The target is a bacterial universal stress protein.

Target sequence: MAQIKKILCAVDLSEHSPAVADYAKTLAQGLNAQVLCLYVAPSLSQYVGFHVPPSSIENFVGEIVSGADATMNAFLAEQFPGVKVEGRVVTGYAAEEVLNLAEEQGVDLIIMGTHGRTGLDHVLFGSTAEKVVRKSAIPVMTIRYAE

Starting minibinder sequence: SKSDEEIEKEIEEEIKEFSYSQRFYVRALLKQMRKHGFSVIELKYAVKYLKRKSKELSEEEFRELVKALIEAVKNQ

Here is the predicted structure of the unmutated complex.
């Protein structure tokens, strides 16, 4: 019998994220599992400008990440009452960071939305969800929500 | 917590605090960030950062910063 003790809930912190979190909360409560909630901010580490110090890009990213951290903390408090939950904000490529963290933390189930913020309505999966499903060594639950 | 629409309205009010020429570059950056999947919260903090930099930098330095950020977003 499969044991699900740690769930990775990948969110984009959009207005659709509560729907994804609700499923993660429901499963965590029913299985007595803990949740690791992940947001991946876009990476801007590559830079080629001539008149702008590299630290300016790093500081810009730092300001954005600090805002995402504050948003994550509020999101966890609202969505996961009574559930053992930890939030993580990282920068990188979303699918890669989801898969890496799932492996590093011994995650048993990945839960994520089918689409990102770009909302390409004519496709079944966004590129992040497609890559995670194709490459994951563990089960992936994808949540389709009203757009 | 605030809706995305409410946050977008706050962003528009913040943009009015830039000079006319600065607003052009700030709006161009936000357009690229939306296109590349940045959340409204990230847009809000991007504007906060740029407001601080607009007080620290010359007009030319500010323009070059925003152009570099636009390029960084386009090339991710």
């Amino acid at each position: 019998m499969a044991q699900i003790k740690k769930i990775l809930c990948a969110v984009d912190l959009s207005e659709h994220s509560p729907a994804v979190a609700d499923y993660a909360k429901t499963l965590a409560q029913g299985l007595n599992a803990q949740v690791l909630c992940l947001y991946v901010a876009p990476s801007l580490s590559q830079y080629v400008g001539f008149h702008v110090p590299p630290s300016s890009i790093e500081n810009f990213v730092g300001e954005i990440v600090s805002g995402a951290d504050a948003t994550m903390n509020a999101f966890l408090a609202e969505q996961f009452p009574g559930v053992k939950v930890e939030g993580r904000v990282v920068t990188g490529y979303a699918a890669e960071e989801v898969l890496n963290l799932a492996e590093e933390q011994g995650v048993d189930l990945i839960i994520m939305g089918t689409h990102g913020r770009t909302g390409l309505d004519h496709v079944l999966f966004g590129s992040t969800a497609e890559k995670v499903v194709r490459k994951s060594a563990i089960p992936v639950m994808t949540i389709r929500y009203a757009e | 917590s605030k809706s995305d629409e409410e946050i977008e309205k706050e962003i528009e009010e913040e943009i009015k605090e830039f000079s006319y020429s600065q607003r052009f570059y700030v709006r161009a950056l936000l357009k690229q960030m939306r296109k590349h999947g940045f959340s409204v919260i990230e847009l809000k903090y991007a504007v906060k950062y740029l407001k601080r930099k607009s007080k620290e930098l010359s007009e030319e330095e500010f323009r070059e910063l925003v152009k570099a950020l636009i390029e960084a977003v386009k090339n991710q």

Every structure and binding effect described here is a computed prediction, not an experimental measurement.

## Round 1

What does Ala46Leu/Lys48Arg/Arg52Glu/Leu65Phe do to the binder's affinity for the target?

It sharply reduces predicted affinity, so the starting design remains the current lead. No reliable binding pose emerges. Arg52Glu turns a salt bridge partner of target Glu63 into a like charge, and Ala46Leu may crowd target Phe60, though neither is tested alone.

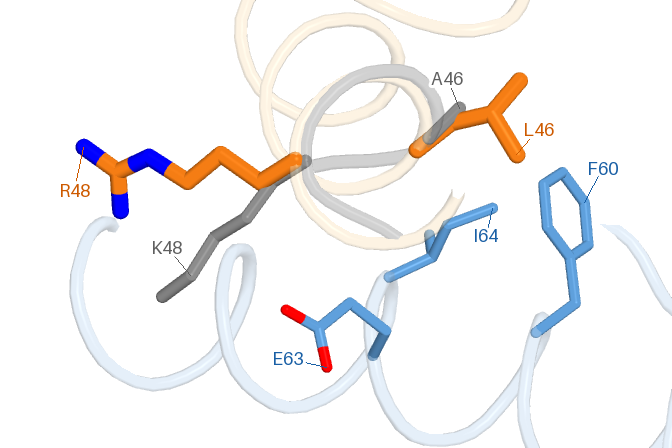
Ala46Leu/Lys48Arg is overlaid on the earlier pose, with old side chains gray, new ones orange, and target Phe60, Glu63 and Ile64 blue. Each close-up shows one of several predicted models, with close polar atoms joined by dashes; the text follows the consensus of the predictions, so the two can differ.

## Round 2

Is binding increased, decreased or unchanged by Leu29Met/Ser39Asn/Leu65Met/Ala72Arg?

Predicted binding is greatly decreased, and the variant cannot be placed with confidence. In the current lead, Leu29 rests on target Phe60, Ser39 meets target Arg117, and Ala72 grazes target Leu44. A long, charged arginine may fit poorly beside that leucine.

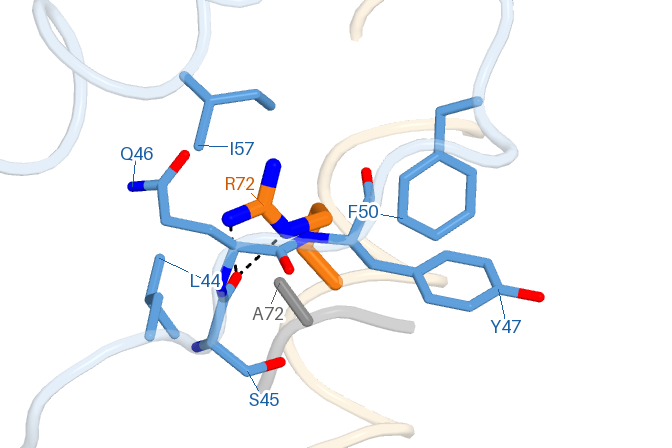
Ala72Arg is shown with target Leu44, Tyr47 and Ile57.

## Round 3

Is binding lower or higher after Phe38Ile/Leu65Ala?

It is predicted to be far lower, with no dependable pose. The binder's loop residue Phe38 lies against target Pro42 and Leu44, which a shorter, branched isoleucine may cover poorly. Binder Leu65 only brushes the target, but shrinking it could also matter.

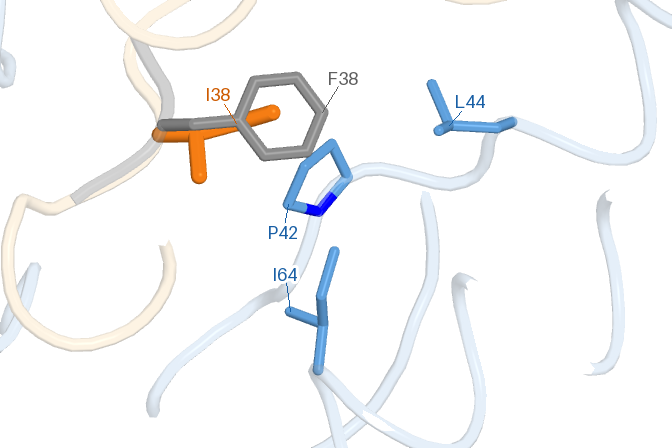
Phe38Ile is shown with target Pro42, Leu44 and Ile64.

## Round 4

Assume Gly37Ala/Glu64Gln/Leu65Phe/Ala72Val is introduced. Is binding predicted to drop?

Yes, it is predicted to drop. On the binder's fourth helix, Phe65 makes fuller contact with target Val52 and Ser56, and Val72 with target Leu44 and Ile57. Binder Gln76 also reaches target Ser43 and Leu44, while binder Val73 loses that leucine. These changes, mostly gains, do not explain the decline.

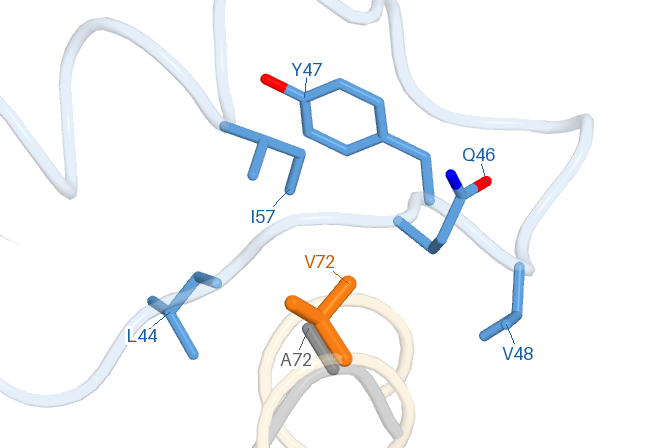
Ala72Val is shown with target Leu44, Val48 and Ile57.

## Round 5

What does Asp4Ser/Phe38Trp do to affinity?

It raises predicted affinity, and this variant becomes the current lead. On the first helix, Ser4 replaces a negative charge near target Glu15 with hydrogen bonds to it. Trp38 keeps the contacts with target Pro42 and Leu44, and its larger ring system also reaches target Phe60 and Ile64.

Nearby, binder Glu42 gains a salt bridge to target Arg117 and binder Ser39 a hydrogen bond to target Tyr39, although some packing elsewhere is lost. Reduced repulsion and broader hydrophobic coverage may both contribute.

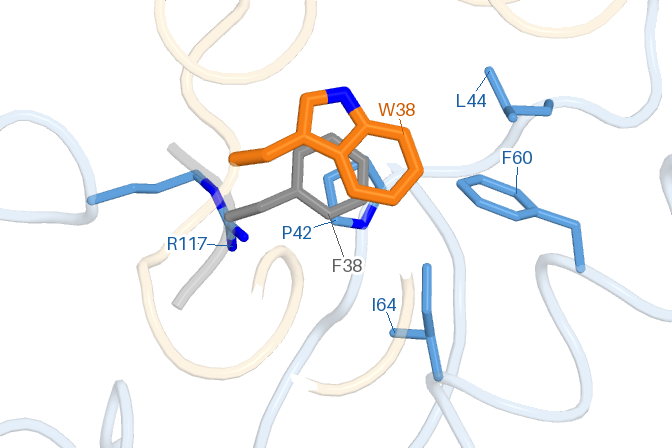
Phe38Trp is shown with target Pro42, Leu44, Phe60 and Ile64.

## Round 6

Does Trp38Ile/Tyr49Asn leave binding increased, decreased or unchanged?

Computed binding is greatly decreased, and the pose is uncertain. The binder gives up both the broad tryptophan and the Tyr49 ring that lies along target Asn59, Phe60 and Glu63. The smaller replacements probably leave target Phe60 poorly covered.

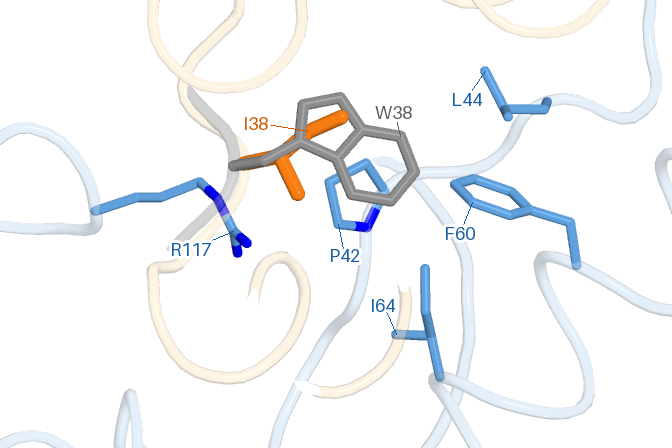
Trp38Ile is overlaid on the earlier pose beside target Pro42, Leu44, Phe60 and Ile64.

## Round 7

Is binding lower or higher with Glu42Lys/Glu64Gln?

Modelled binding is much lower, with no trustworthy pose. Glu42, on the binder's third helix, hydrogen bonds to target Tyr39 and pairs with target Arg117. Lysine would likely repel that arginine, making it a stronger suspect than the mutation at binder Glu64, which only skims target His51 and Val52.

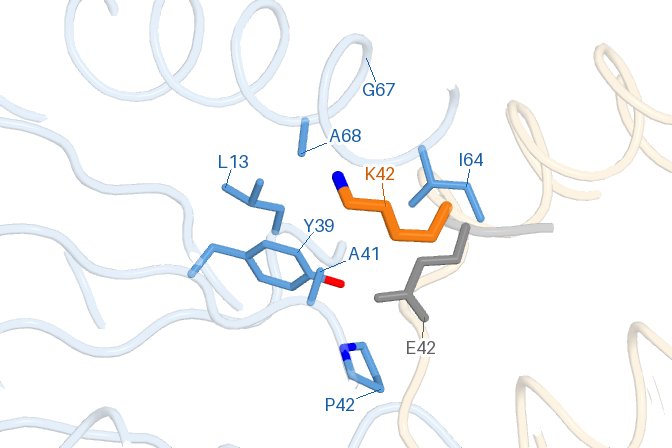
Glu42Lys is shown with target Tyr39, Pro42 and Ile64.

## Round 8

Suppose the binder carries Tyr45Lys/Glu64Arg. Is binding expected to fall?

Yes, it is expected to fall. Lys45 still touches target Ile64 but loses tyrosine's contact with target Gly67, and binder Ser39 loses its hydrogen bond to target Tyr39. Glycine leaves a flat patch on a helix, which may suit a ring better than a flexible, charged chain. Binder Arg64 stays peripheral.

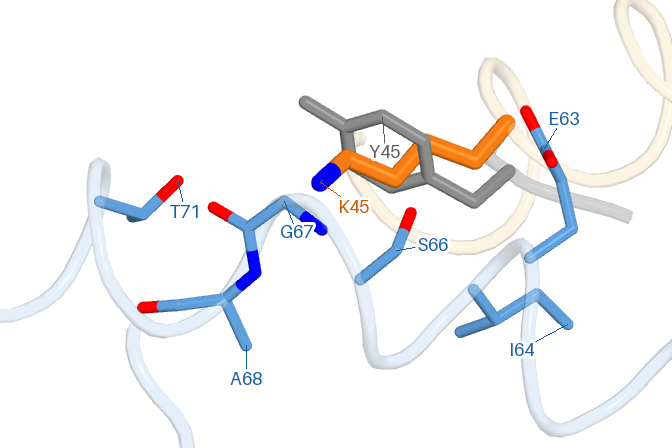
Tyr45Lys is shown with target Glu63, Ile64 and Gly67.

## Round 9

What happens to affinity with Ser4Tyr/Gly37Trp/Tyr49Lys/Asn75Thr?

Predicted affinity falls steeply, and no convincing complex forms. In the current lead, Ser4 hydrogen bonds to target Glu15, and the Gly37 backbone to target Arg117. Bulky rings could disturb both sites, while Tyr49Lys removes a ring from target Phe60. Binder Asn75 has no stable target contact to lose.

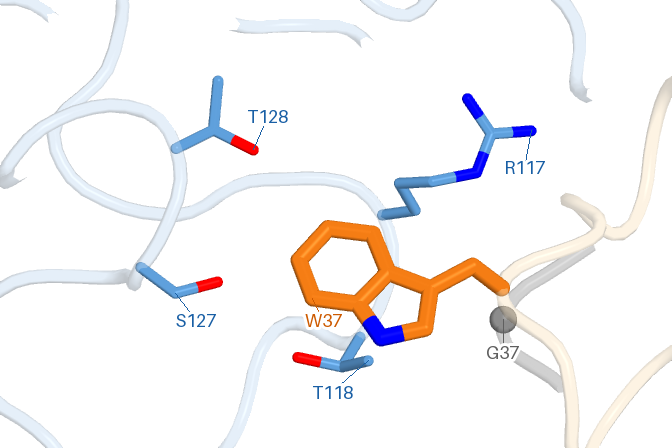
Gly37Trp is overlaid on the earlier pose beside target Arg117 and Thr118.

## Round 10

Is the effect of Ser39Ala/Glu42Asp/Leu69Ala/Gln76Phe on binding an increase, a decrease or neither?

It is a large predicted decrease, leaving the pose unresolved. Ala39 lacks the hydroxyl for bonding to target Tyr39, and Asp42 keeps its charge but may be too short for its partners. Ala69 also offers target Ile57 and Phe60 much less nonpolar surface. Any of these could contribute.

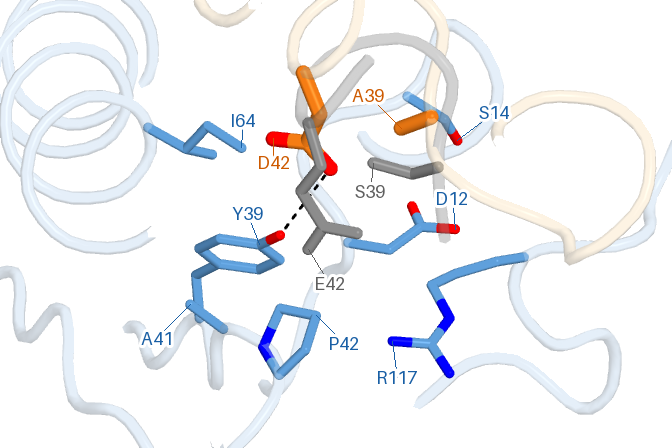
Ser39Ala/Glu42Asp is shown with target Tyr39, Pro42 and Arg117.

## Round 11

Does binding end up lower or higher after Glu42Arg/Glu64Lys?

It is computed to be far lower, with no reliable placement. As in round 7, a positive side chain replaces the acidic partner of target Arg117, suggesting repulsion. Both rounds also mutate binder Glu64, so the cause is not isolated.

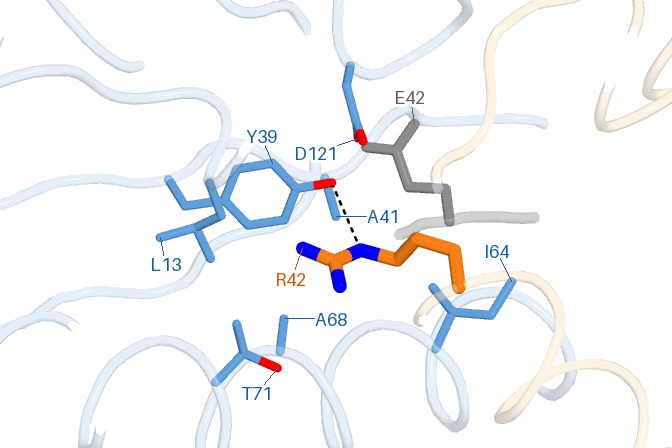
Glu42Arg is shown with target Tyr39, Ala41 and Ile64.

## Round 12

If Gly37Asn/Tyr45His is introduced, is binding predicted to drop?

Yes, a drop is predicted. Asn37 loses glycine's backbone hydrogen bond to target Arg117, and binder Ser39 no longer bonds to target Tyr39, so the loop may benefit from glycine's flexibility. His45 still meets target Ile64 and Gly67, though with a smaller, more polar ring.

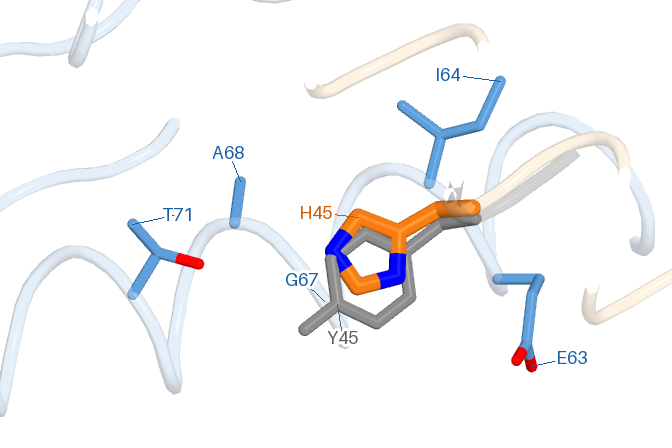
Tyr45His is shown with target Ile64 and Gly67.

## Round 13

What does Ser4Thr/Leu69Arg do to affinity?

It greatly reduces expected affinity, and no credible pose remains. Threonine retains a hydroxyl that could bond to target Glu15. Leu69Arg seems the likelier cause, since it puts a charge where leucine sits against the hydrophobic target residues Ile57 and Phe60.

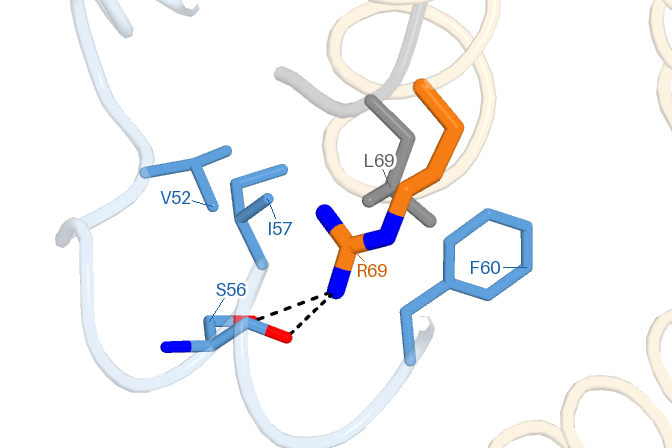
Leu69Arg is shown with target Val52, Ile57 and Phe60.

## Round 14

Is binding increased, decreased or unchanged by Tyr45Phe/Ala46Gly/Tyr49Phe/Arg52Lys?

Predicted binding is increased, and these third-helix mutations all enter the current lead. Phe45 stays on target Ile64 and Gly67, and Phe49 on target Asn59, Phe60 and Glu63, so the tyrosine hydroxyls appear dispensable. Lys52 preserves the salt bridge to target Glu63, while Gly46 touches target Phe60 more lightly than alanine. The helices might nest more comfortably, but such similar contacts do not explain the gain.

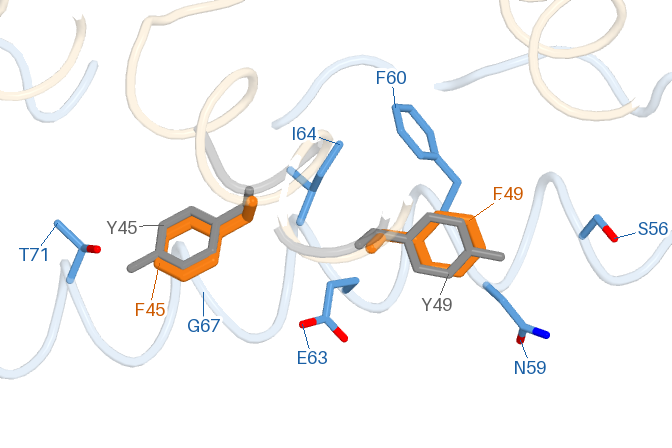
Tyr45Phe/Tyr49Phe is shown with target Asn59, Phe60, Glu63, Ile64 and Gly67.

## Round 15

Is binding lower or higher after Ser4Asp/Trp38Phe/Gly46Ala/Lys52Arg?

It is predicted to be lower with these starting residues restored. Phe38 falls short of target Phe60 and Ile64, and binder Glu42 loses its salt bridge to target Arg117. Asp4 hydrogen bonds to target Glu15 but brings back the like charge. This reverses several gains of round 5, without singling out one mutation.

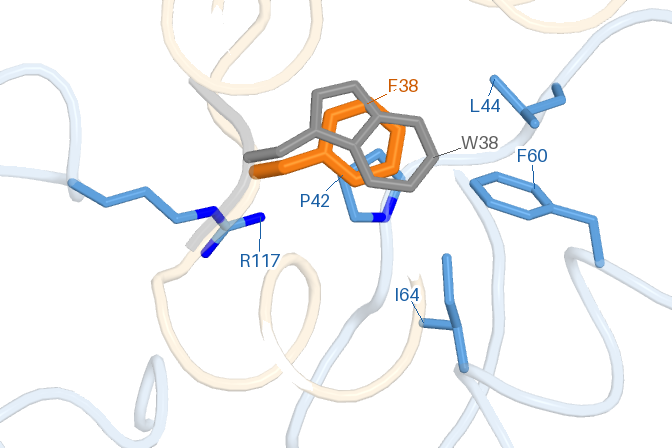
Trp38Phe is shown with target Pro42, Leu44, Phe60 and Ile64.

## Round 16

Assume Ile41Met/Glu42His/Phe45Leu/Phe49Ile is introduced. Is binding expected to weaken?

Yes, it is expected to weaken severely, with no well-defined pose. Histidine cannot supply glutamate's negative charge to target Arg117, and the rings lying along the target helix from Asn59 to Gly67 are gone. Leucine and isoleucine remain hydrophobic but may match that surface less well.

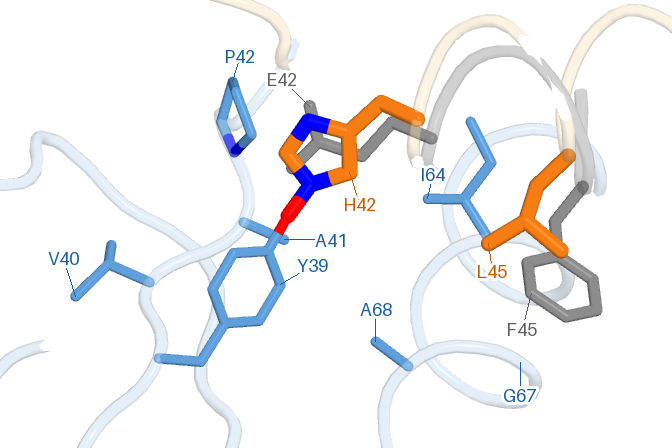
Glu42His/Phe45Leu is shown with target Tyr39, Pro42, Ile64 and Gly67.

## Round 17

How does Ser4Asp/Leu69Ile affect affinity?

It leaves predicted affinity about the same, so the current lead stands. Asp4 hydrogen bonds to target Glu15 despite their shared charge. Ile69 keeps leucine's contacts with target Ile57 and Phe60, and binder Ala72 now meets target Ile57. Both mutations may be nearly neutral, or their effects may cancel.

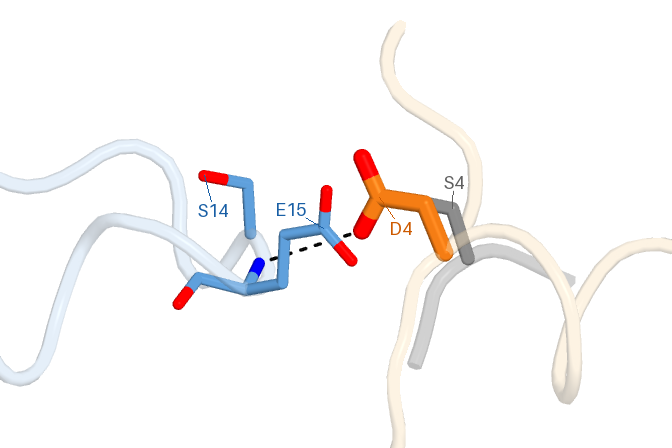
Ser4Asp is shown with target Ser14 and Glu15.

## Round 18

Does Ile41Leu/Leu69Ile leave binding increased, decreased or unchanged?

Computed binding is increased, making this variant the current lead. Leu41 keeps the contact with target Leu13 and, branching farther from the backbone, also reaches target Thr71. Ile69 again rests on target Ile57 and Phe60, with binder Ala72 joining it on Ile57. Either refinement of shape could account for the gain.

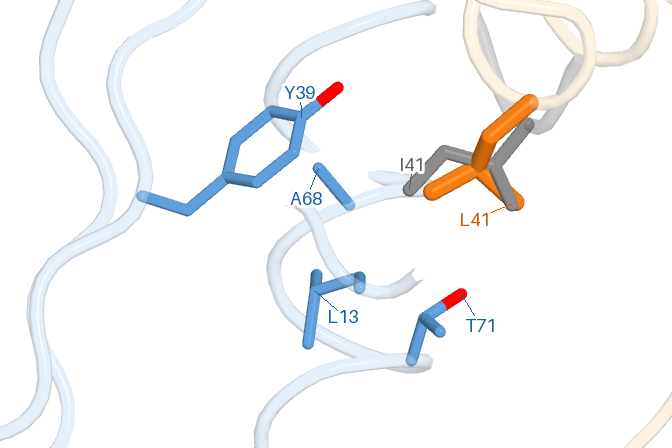
Ile41Leu is shown with target Leu13, Tyr39, Ala68 and Thr71.

## The resulting design

Which design is best overall?

The round 18 design, which is predicted to bind far better than the start. It carries Asp4Ser/Phe38Trp/Ile41Leu/Tyr45Phe/Ala46Gly/Tyr49Phe/Arg52Lys/Leu69Ile.

Final sequence: SKSSEEIEKEIEEEIKEFSYSQRFYVRALLKQMRKHGWSVLELKFGVKFLKKKSKELSEEEFRELVKAIIEAVKNQ

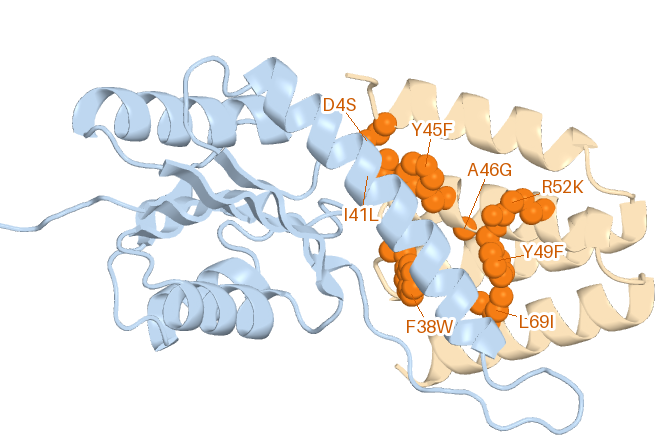
The final complex is shown with the target pale blue, the binder pale orange, and side chains that differ from the start as orange spheres.

## The target's preferences

What does this target want from a binder?

The predictions favor hydrophobic coverage of target Phe60 and the surrounding Pro42, Leu44, Ile57 and Ile64. The binder supplies it with a large aromatic at 38, phenylalanines at 45 and 49, and leucine or isoleucine at 69, supported by Leu29 and Met33. The best design also has leucine at 41 and a small residue, glycine, at 46.

Around that patch, the predictions favor binder Glu42 for target Tyr39 and Arg117, binder Gly37 and Ser39 in the adjoining loop, a positive charge at binder position 52 for target Glu63, and, less certainly, binder Ser4 beside target Glu15.

Disfavored binders replace Glu42, lose the ring at 38, 45 or 49, enlarge Gly37, put an acid at 52, or put arginine at 69 or 72. Because every round combines mutations, each single-position preference remains an inference.